A phenylalanine sat on the surface of a helix in SsrA-binding protein, flanked by an arginine and a tyrosine, and this aromatic ring marked the middle of the target site. Nearby strands added aliphatic side chains and more positive charge. The protein came from the bacterial candidate phyla, and the binder was a helical miniprotein of 74 residues. Every structure and outcome described here was computed, and none was measured.

Target sequence: MKKLVNKNRRAFYDYEIGDRYEAGMSLFGSEIKSIREGRVTLRGSFISIQGGEAFWKSGLIQPWEHMKQGTGHEDRRDRKLLLHKKELKKIIKAMDERGATIVPLALVLVRGRAKLQIAIAKGKKQYDKRHDLKEKDVKRRELAGSIRL

Starting binder sequence: HNNLSEEEEEEIINMAIDFAKSFSPDISKKDVKIIKKLLRKVMKELKKSGKFTKDEIQDILFTTGFEILNELEQ

Folding the sequences together gives this model.
């Protein structure tokens, strides 16, 4: 059974979500404790490829309030993602060939281990925005033509 | 203050289902229909109460969709 720790709802509005992957993470013990308490923010974070490895950048894991002095972590540090080689190759190809962005969708606990759900994503079509803009911009001429004609 | 149109409601429900599918890519059409029906009921109840913002409704539906999926997989 998976436990949902947090989610990135904004990604579903901002992006067309493509292929999805579940990644492990290299975490400190203090980070795992904070995750179990739900002290995680995904919004505004992203995945970067550095030296052929994937990193979760700008993800927030808050310090655990009851940590002993000197045992904390930096809250927005880069965190290495653990992905199968084939998955990583698909991600790199999507970024290089299609200009895709890789975004986190959720953080879950699977048998006590933290996993980050990530996705290949492309900036959302402007269809819904263009529908509103059509009313504002130019389709008024086409509609007016229809009424007259 | 947050009056959701029927179109916005359906959009939120569909996004919550899409989010749930991230955790079970092999989910059956039958189970998707069950989740969607339940989420529509939850949406109706949340709107009727009048106590929730659009942001809170979205949060509840995403979480509820995930929880229903977990129950269906037991």

The binder's first helix faced the target's Phe12 and Tyr13 and reached the strands bearing Leu4, Arg20, Ala106 and Val108. Its third helix ran past the target's Arg9 and Lys7 toward Lys2. Each variant was made from the working design, meaning the best so far, and compared with it. All swaps were in the binder.

The first variant was F62E, on the third helix, where Phe62 had rested against the target's Lys7, Arg9 and Phe12. Computed binding went down steeply, and no reliable pose emerged. Glutamate might seem a natural partner for basic residues, but lysine and arginine also have long hydrocarbon stems. The ring probably covered those stems and Phe12 together, which a carboxylate could not do.

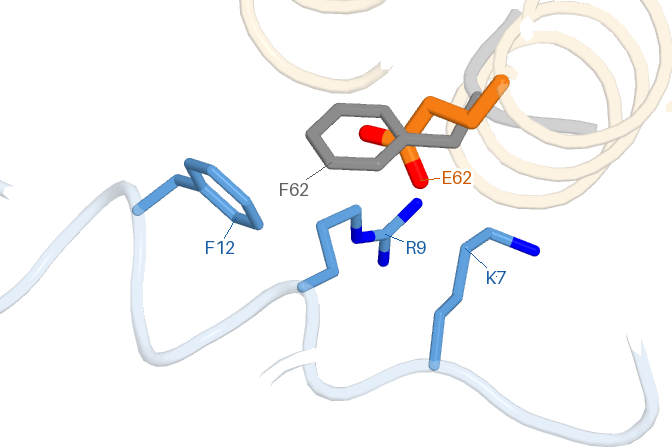
F62E is shown with the target's Lys7, Arg9 and Phe12, with the old side chain in gray, the new one in orange and target residues in blue. Only one of the repeated predictions is pictured each time, with dashes for its possible hydrogen bonds; a bond that most other predictions lack is treated as absent in the text.

D18A and F66N came together. Asp18 had touched the target's Phe12 and held Arg20 through a salt bridge and a backbone hydrogen bond, while Phe66 lay along the target's Lys2, Lys3 and Leu4. The pair ranked far worse and could not be placed with confidence. Losing a charge pair or losing an aromatic surface could each have been responsible.

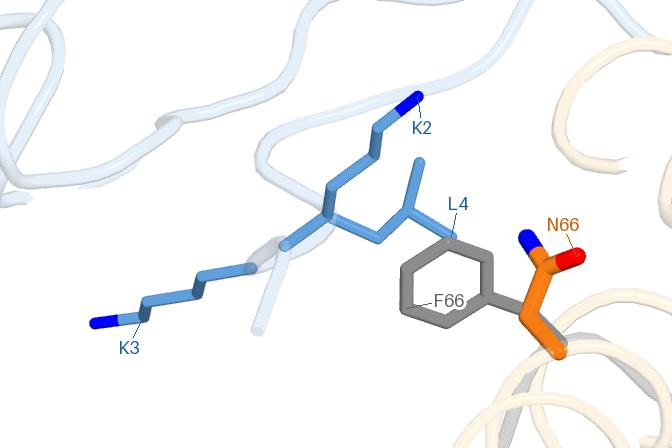
F66N is shown by the target's Lys2, Lys3 and Leu4, with the variant overlaid on the earlier design's pose.

S22N replaced a first-helix serine that had hydrogen-bonded to the target's Arg20. This variant underperformed badly in silico, leaving its pose uncertain. Asparagine can also form hydrogen bonds, so its greater size or different geometry may have been the problem.

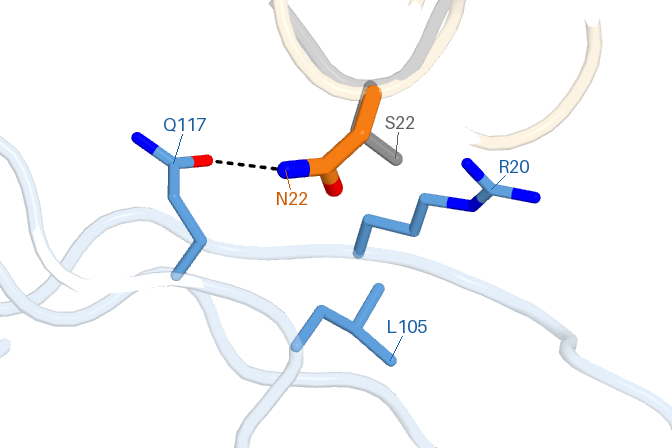
S22N is shown with the target's Arg20, Leu105 and Gln117.

S22A took the hydroxyl off that same serine, the partner of the target's Arg20. It was inferior by the score, though less severely than the asparagine variant. Again there was no trustworthy pose. Smallness alone was evidently insufficient, suggesting that the position favored a side chain both compact and polar.

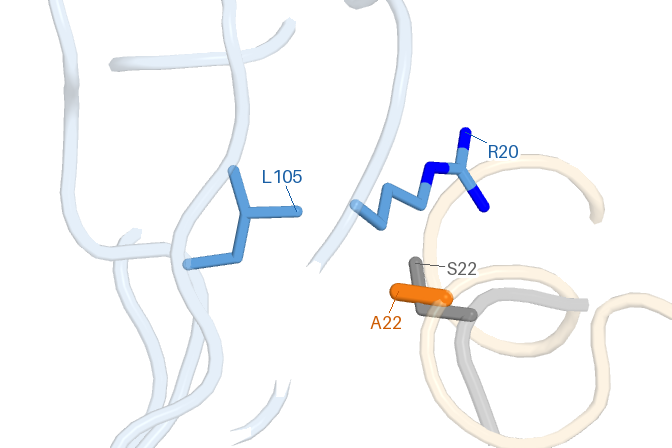
S22A is shown beside the target's Arg20 and Leu105.

F66V put a short, branched side chain in place of the ring lying along the target's Lys2, Lys3 and Leu4. Computed binding fell sharply, with no dependable arrangement of the complex. Valine is hydrophobic but has little reach and suits helices poorly. Because this swap came alone, it suggested that losing Phe66 could have been enough to sink the earlier D18A and F66N pair.

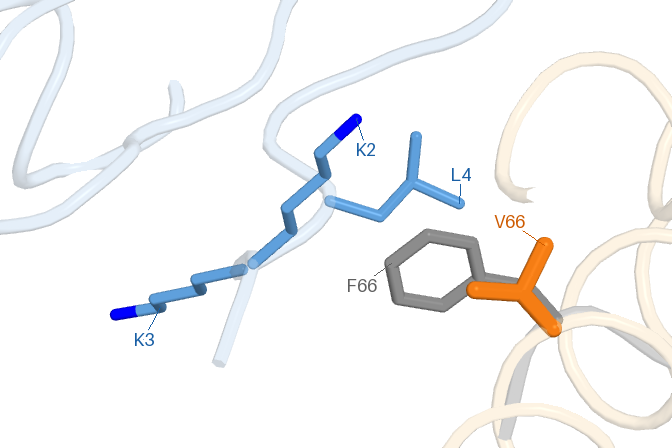
F66V is shown by the target's Lys2, Lys3 and Leu4, with the variant superimposed on the earlier design's pose.

Q58D changed a third-helix glutamine that had leaned on and hydrogen-bonded to the target's Arg9 and Tyr13. The variant ranked far better and became the working design. Asp58 kept touching both residues, retained the hydrogen bond to Tyr13 and formed a salt bridge with Arg9. The pose also shifted, bringing the binder's Glu11 and Phe62 against Tyr13. A short acidic side chain probably complemented the arginine while letting the helices settle more favorably.

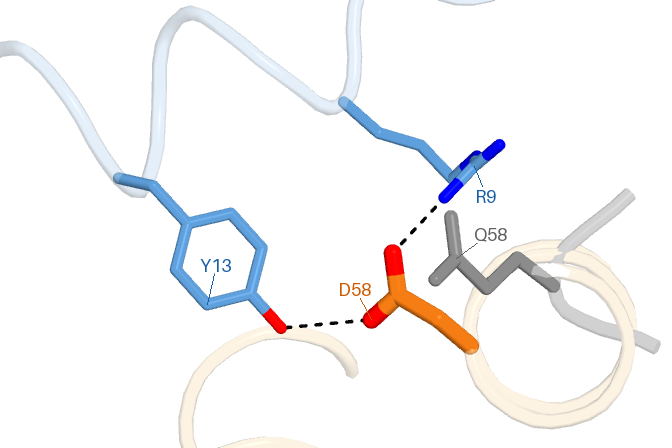
Q58D is shown with the target's Arg9 and Tyr13.

I13V trimmed a first-helix isoleucine that had no lasting contact with the target. The ranking was essentially unchanged, and the swap was not kept. Valine also stayed clear of the target, as expected for a conservative change outside the interface.

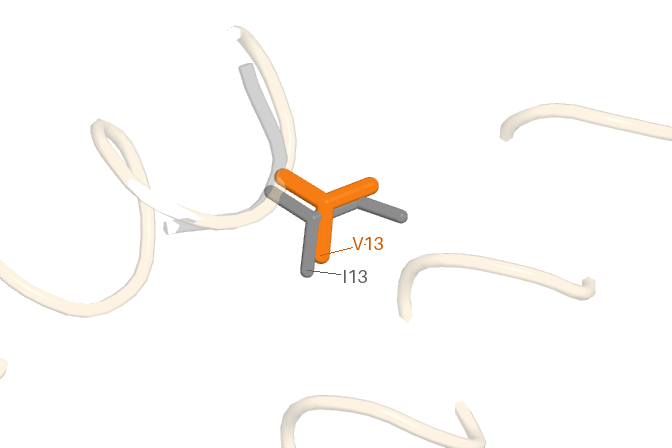
I13V is shown with no target residue near enough to draw.

M15A shortened a first-helix methionine that had lain against the target's Phe12 and Tyr13. It outperformed the working design in silico and was carried forward. Ala15 touched only Tyr13. Elsewhere, the binder's Asp55 gained a backbone hydrogen bond to the target's Arg9, while Glu11 lost its packing on Tyr13 and Asp18 lost its hydrogen bond and salt bridge to Arg20. Those losses make the gain hard to explain from contacts, although alanine favors helices and may have relieved crowding beside the aromatic rings.

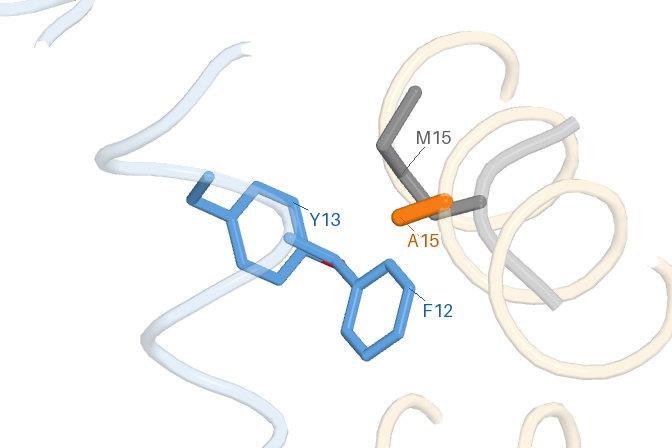
M15A is shown with the target's Phe12 and Tyr13.

N2S altered a loop residue near the binder's amino terminus, out of steady reach of the target. Computed binding stayed about level, so Asn2 remained. The serine found no regular partner either.

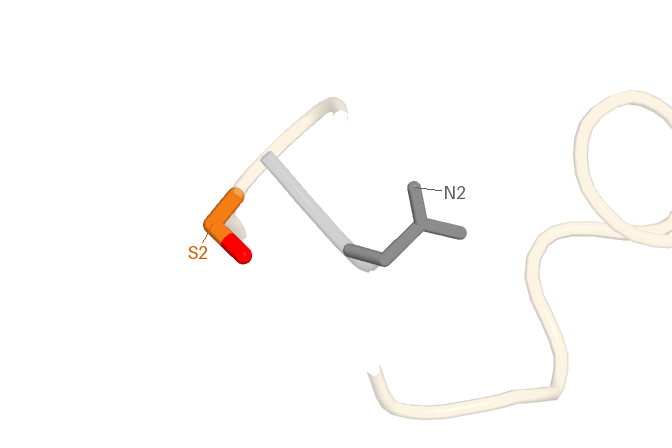
N2S is shown with the old binder overlaid on the new pose and no target residue close enough to draw.

S22M lengthened Ser22, which by now rested on the target's Phe12 and made a backbone hydrogen bond to Arg20. The variant ranked worse. Methionine reached the target's Phe12, Arg20, Leu105 and Gln117, but the hydrogen bond disappeared and the binder's Phe23 came away from the target's Ala106. Broader contact apparently did not repay the disturbance. As with asparagine and alanine, the result pointed to a spot suited to serine's small polar side chain.

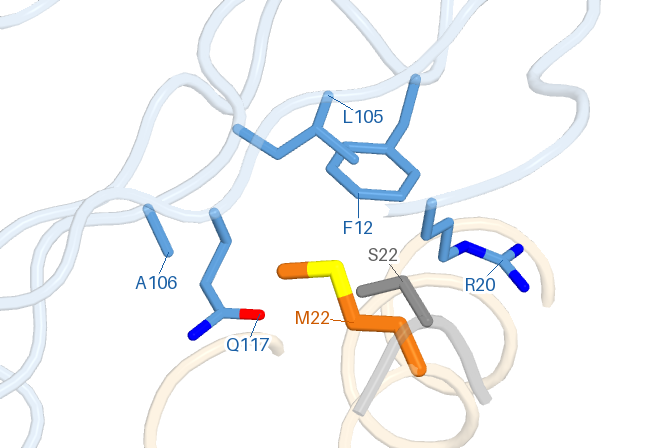
S22M is shown among the target's Phe12, Arg20, Leu105, Ala106 and Gln117.

D55S and F62M were paired on the third helix. Asp55 had held the target's Arg9 by a salt bridge and a backbone hydrogen bond, and Phe62 now touched Lys7, Arg9, Phe12 and Tyr13. Together the swaps were far inferior by the score. Ser55 hydrogen-bonded to Arg9 without the charge pairing, and Met62 kept the ring's other neighbors but missed Tyr13. Either loss could have mattered, and their effects could not be separated.

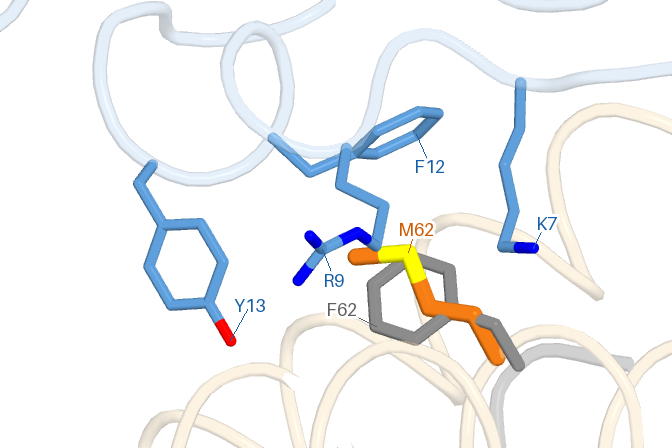
F62M is shown with the target's Lys7, Arg9, Phe12 and Tyr13.

D18S removed the charge from Asp18, whose remaining contact was with the target's Phe12. It ranked about the same and was set aside. Serine touched Phe12 too. With the salt bridge to Arg20 already gone, the carboxylate seemed to have been contributing little.

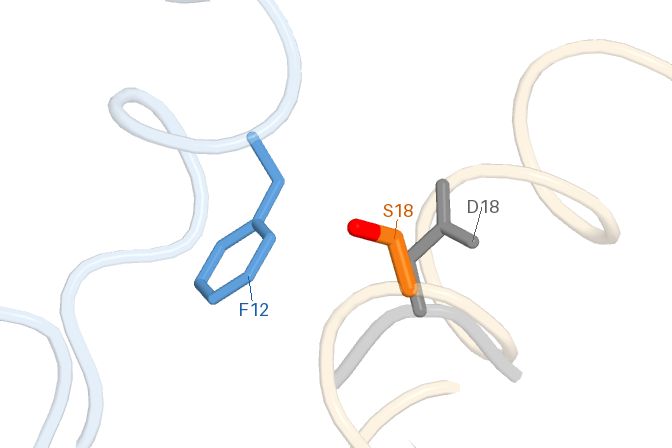
D18S is shown next to the target's Phe12.

E7A on the first helix and G65A on the third changed residues that had no consistent target partner. The pair performed on a par with the working design in silico and was not adopted. Neither alanine engaged the target, although the binder's Glu11 returned to the target's Tyr13. Any extra helix stability from replacing glycine did not show in the outcome.

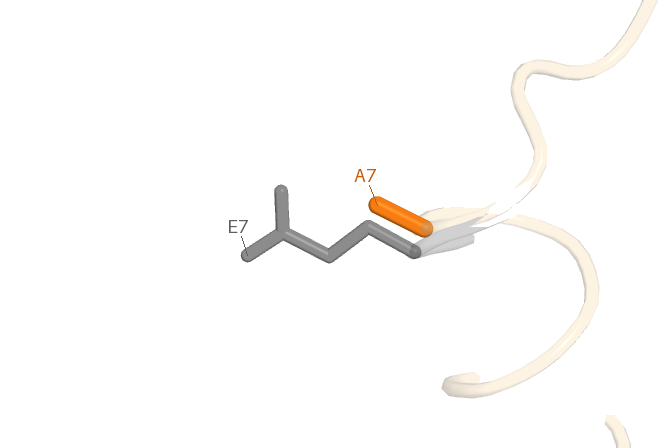
E7A is shown with no target residue within drawing range.

E11D shortened a first-helix glutamate that only grazed the target's Tyr13. Computed binding hardly moved, and Glu11 stayed. Aspartate brushed the tyrosine just as lightly, suggesting that this position at the rim bore little load.

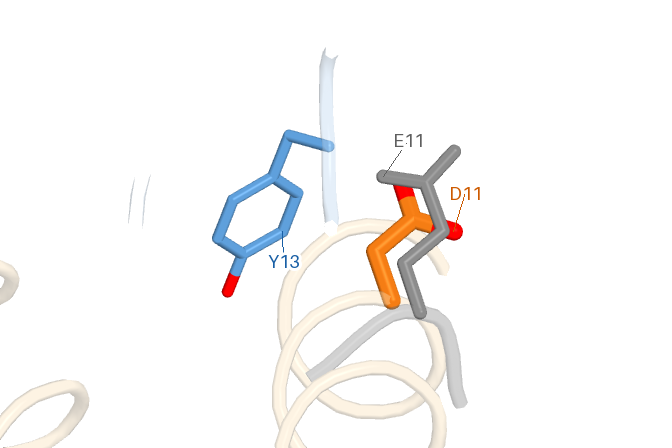
E11D is shown near the target's Tyr13.

F23W was combined with N70R. Phe23, on the first helix, had sat on the target's Ala106, Val108 and Gln117, while Asn70, on the third, now only skimmed Lys2. This variant ranked far worse and yielded no credible pose. Tryptophan may have been too large for the strand surface, or arginine may have been repelled by the lysine-rich start of the target. Neither was tested alone.

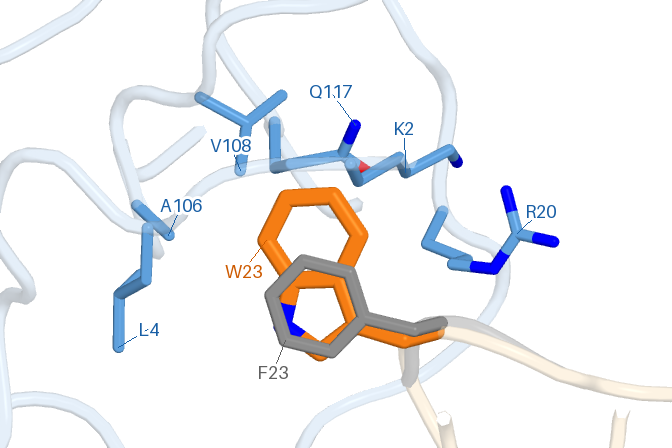
F23W is shown with the target's Lys2, Leu4, Arg20, Ala106, Val108 and Gln117, the variant being laid over the earlier design's pose.

D18M and N70M replaced the aspartate against the target's Phe12 and the asparagine skimming its Lys2. The pair was superior by the score and entered the working design. Met18 still touched Phe12 and Met70 still only grazed Lys2, so the contacts offered no clear explanation. A nonpolar neighbor may have suited Phe12, and methionine is a better helix former than either old residue, but neither swap could take the credit alone.

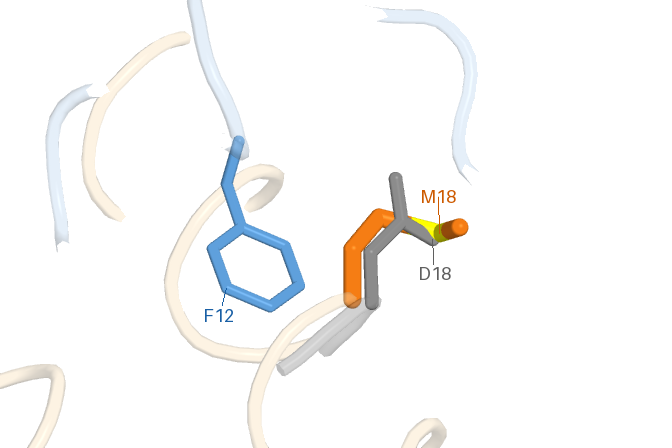
D18M is shown against the target's Phe12.

D58N and F62V were then tried together. Asp58 had lain against the target's Arg9 and Tyr13, pairing with the arginine's charge and hydrogen-bonding to the tyrosine, while Phe62 spanned Lys7, Arg9, Phe12 and Tyr13. Computed binding dropped heavily, and the pose became unreliable. The variant gave up both an acid and a ring. Each loss agreed with earlier results at these positions, but their shares remained unknown.

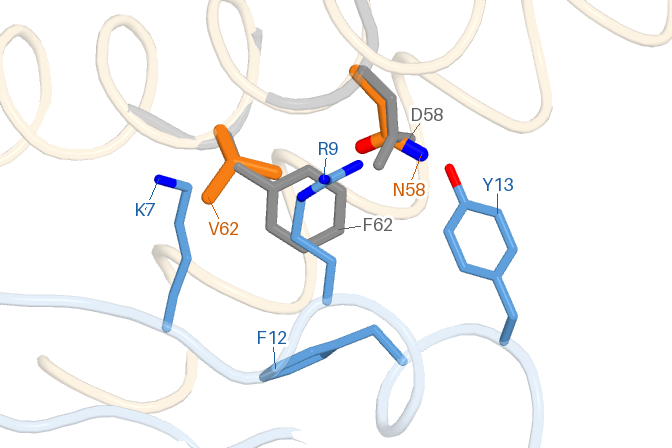
F62V and D58N are shown with the target's Lys7, Arg9, Phe12 and Tyr13, the variant being overlaid on the earlier design's pose.

F19W enlarged a first-helix ring nestled among the target's Leu4, Lys7, Phe12 and Ala106. It underperformed by a wide margin in silico. Trp19 kept the same neighbors and the binder's Glu11 met the target's Tyr13 again, but Phe23 lost touch with the target's Val108. The bulkier ring probably wedged the helix slightly away from the strands.

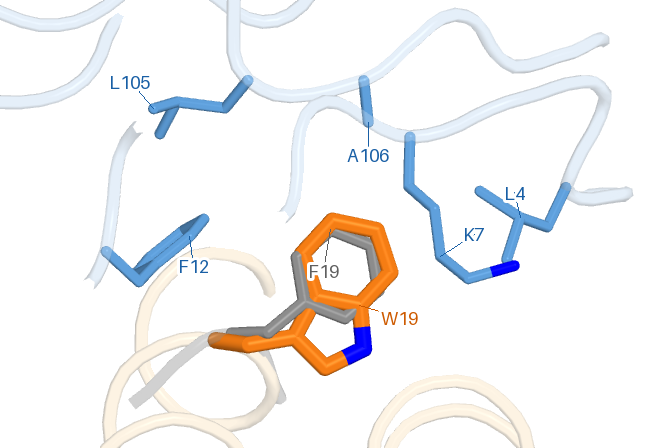
F19W is shown among the target's Leu4, Lys7, Phe12, Leu105 and Ala106.

The best design overall carried M15A, D18M, Q58D and N70M. It ranked far better than the starting binder, and its interface was predicted with confidence.

Final binder sequence: HNNLSEEEEEEIINAAIMFAKSFSPDISKKDVKIIKKLLRKVMKELKKSGKFTKDEIDDILFTTGFEILMELEQ

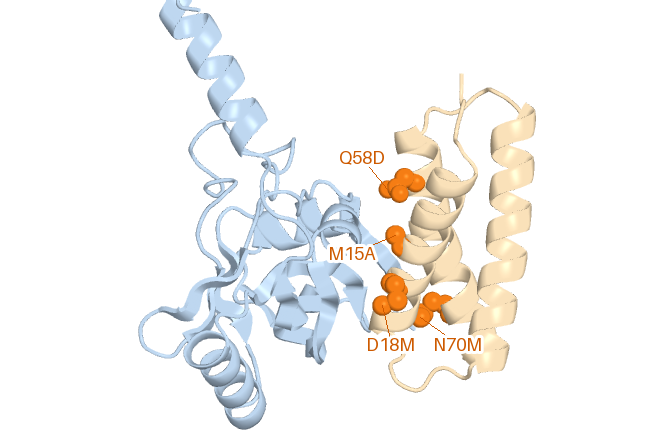
The final complex is shown with the target in pale blue, the binder in pale orange and the side chains that differ from the start as orange spheres.

The predictions favored a binder that covered the target's Phe12, Leu4 and adjoining lysine and arginine stems with phenylalanines at positions 19, 62 and 66. Another at position 23 lay on the target's Ala106 and Val108, though it was never changed alone. Around these rings, acids met the target's positive charges. Asp58, facing Arg9 and Tyr13, gave the clearest gain, while Asp55 paired with Arg9, and the unvaried Asp59 and Thr63 both engaged Lys7.

The predictions also favored alanine at binder position 15, serine at 22 and, as a pair, methionines at 18 and 70. They argued against making the rings at 62 and 66 smaller or polar, enlarging the ring at 19, or replacing Ser22 with a bulkier or nonpolar side chain. The modest swaps tried away from the interface or at its rim made little difference.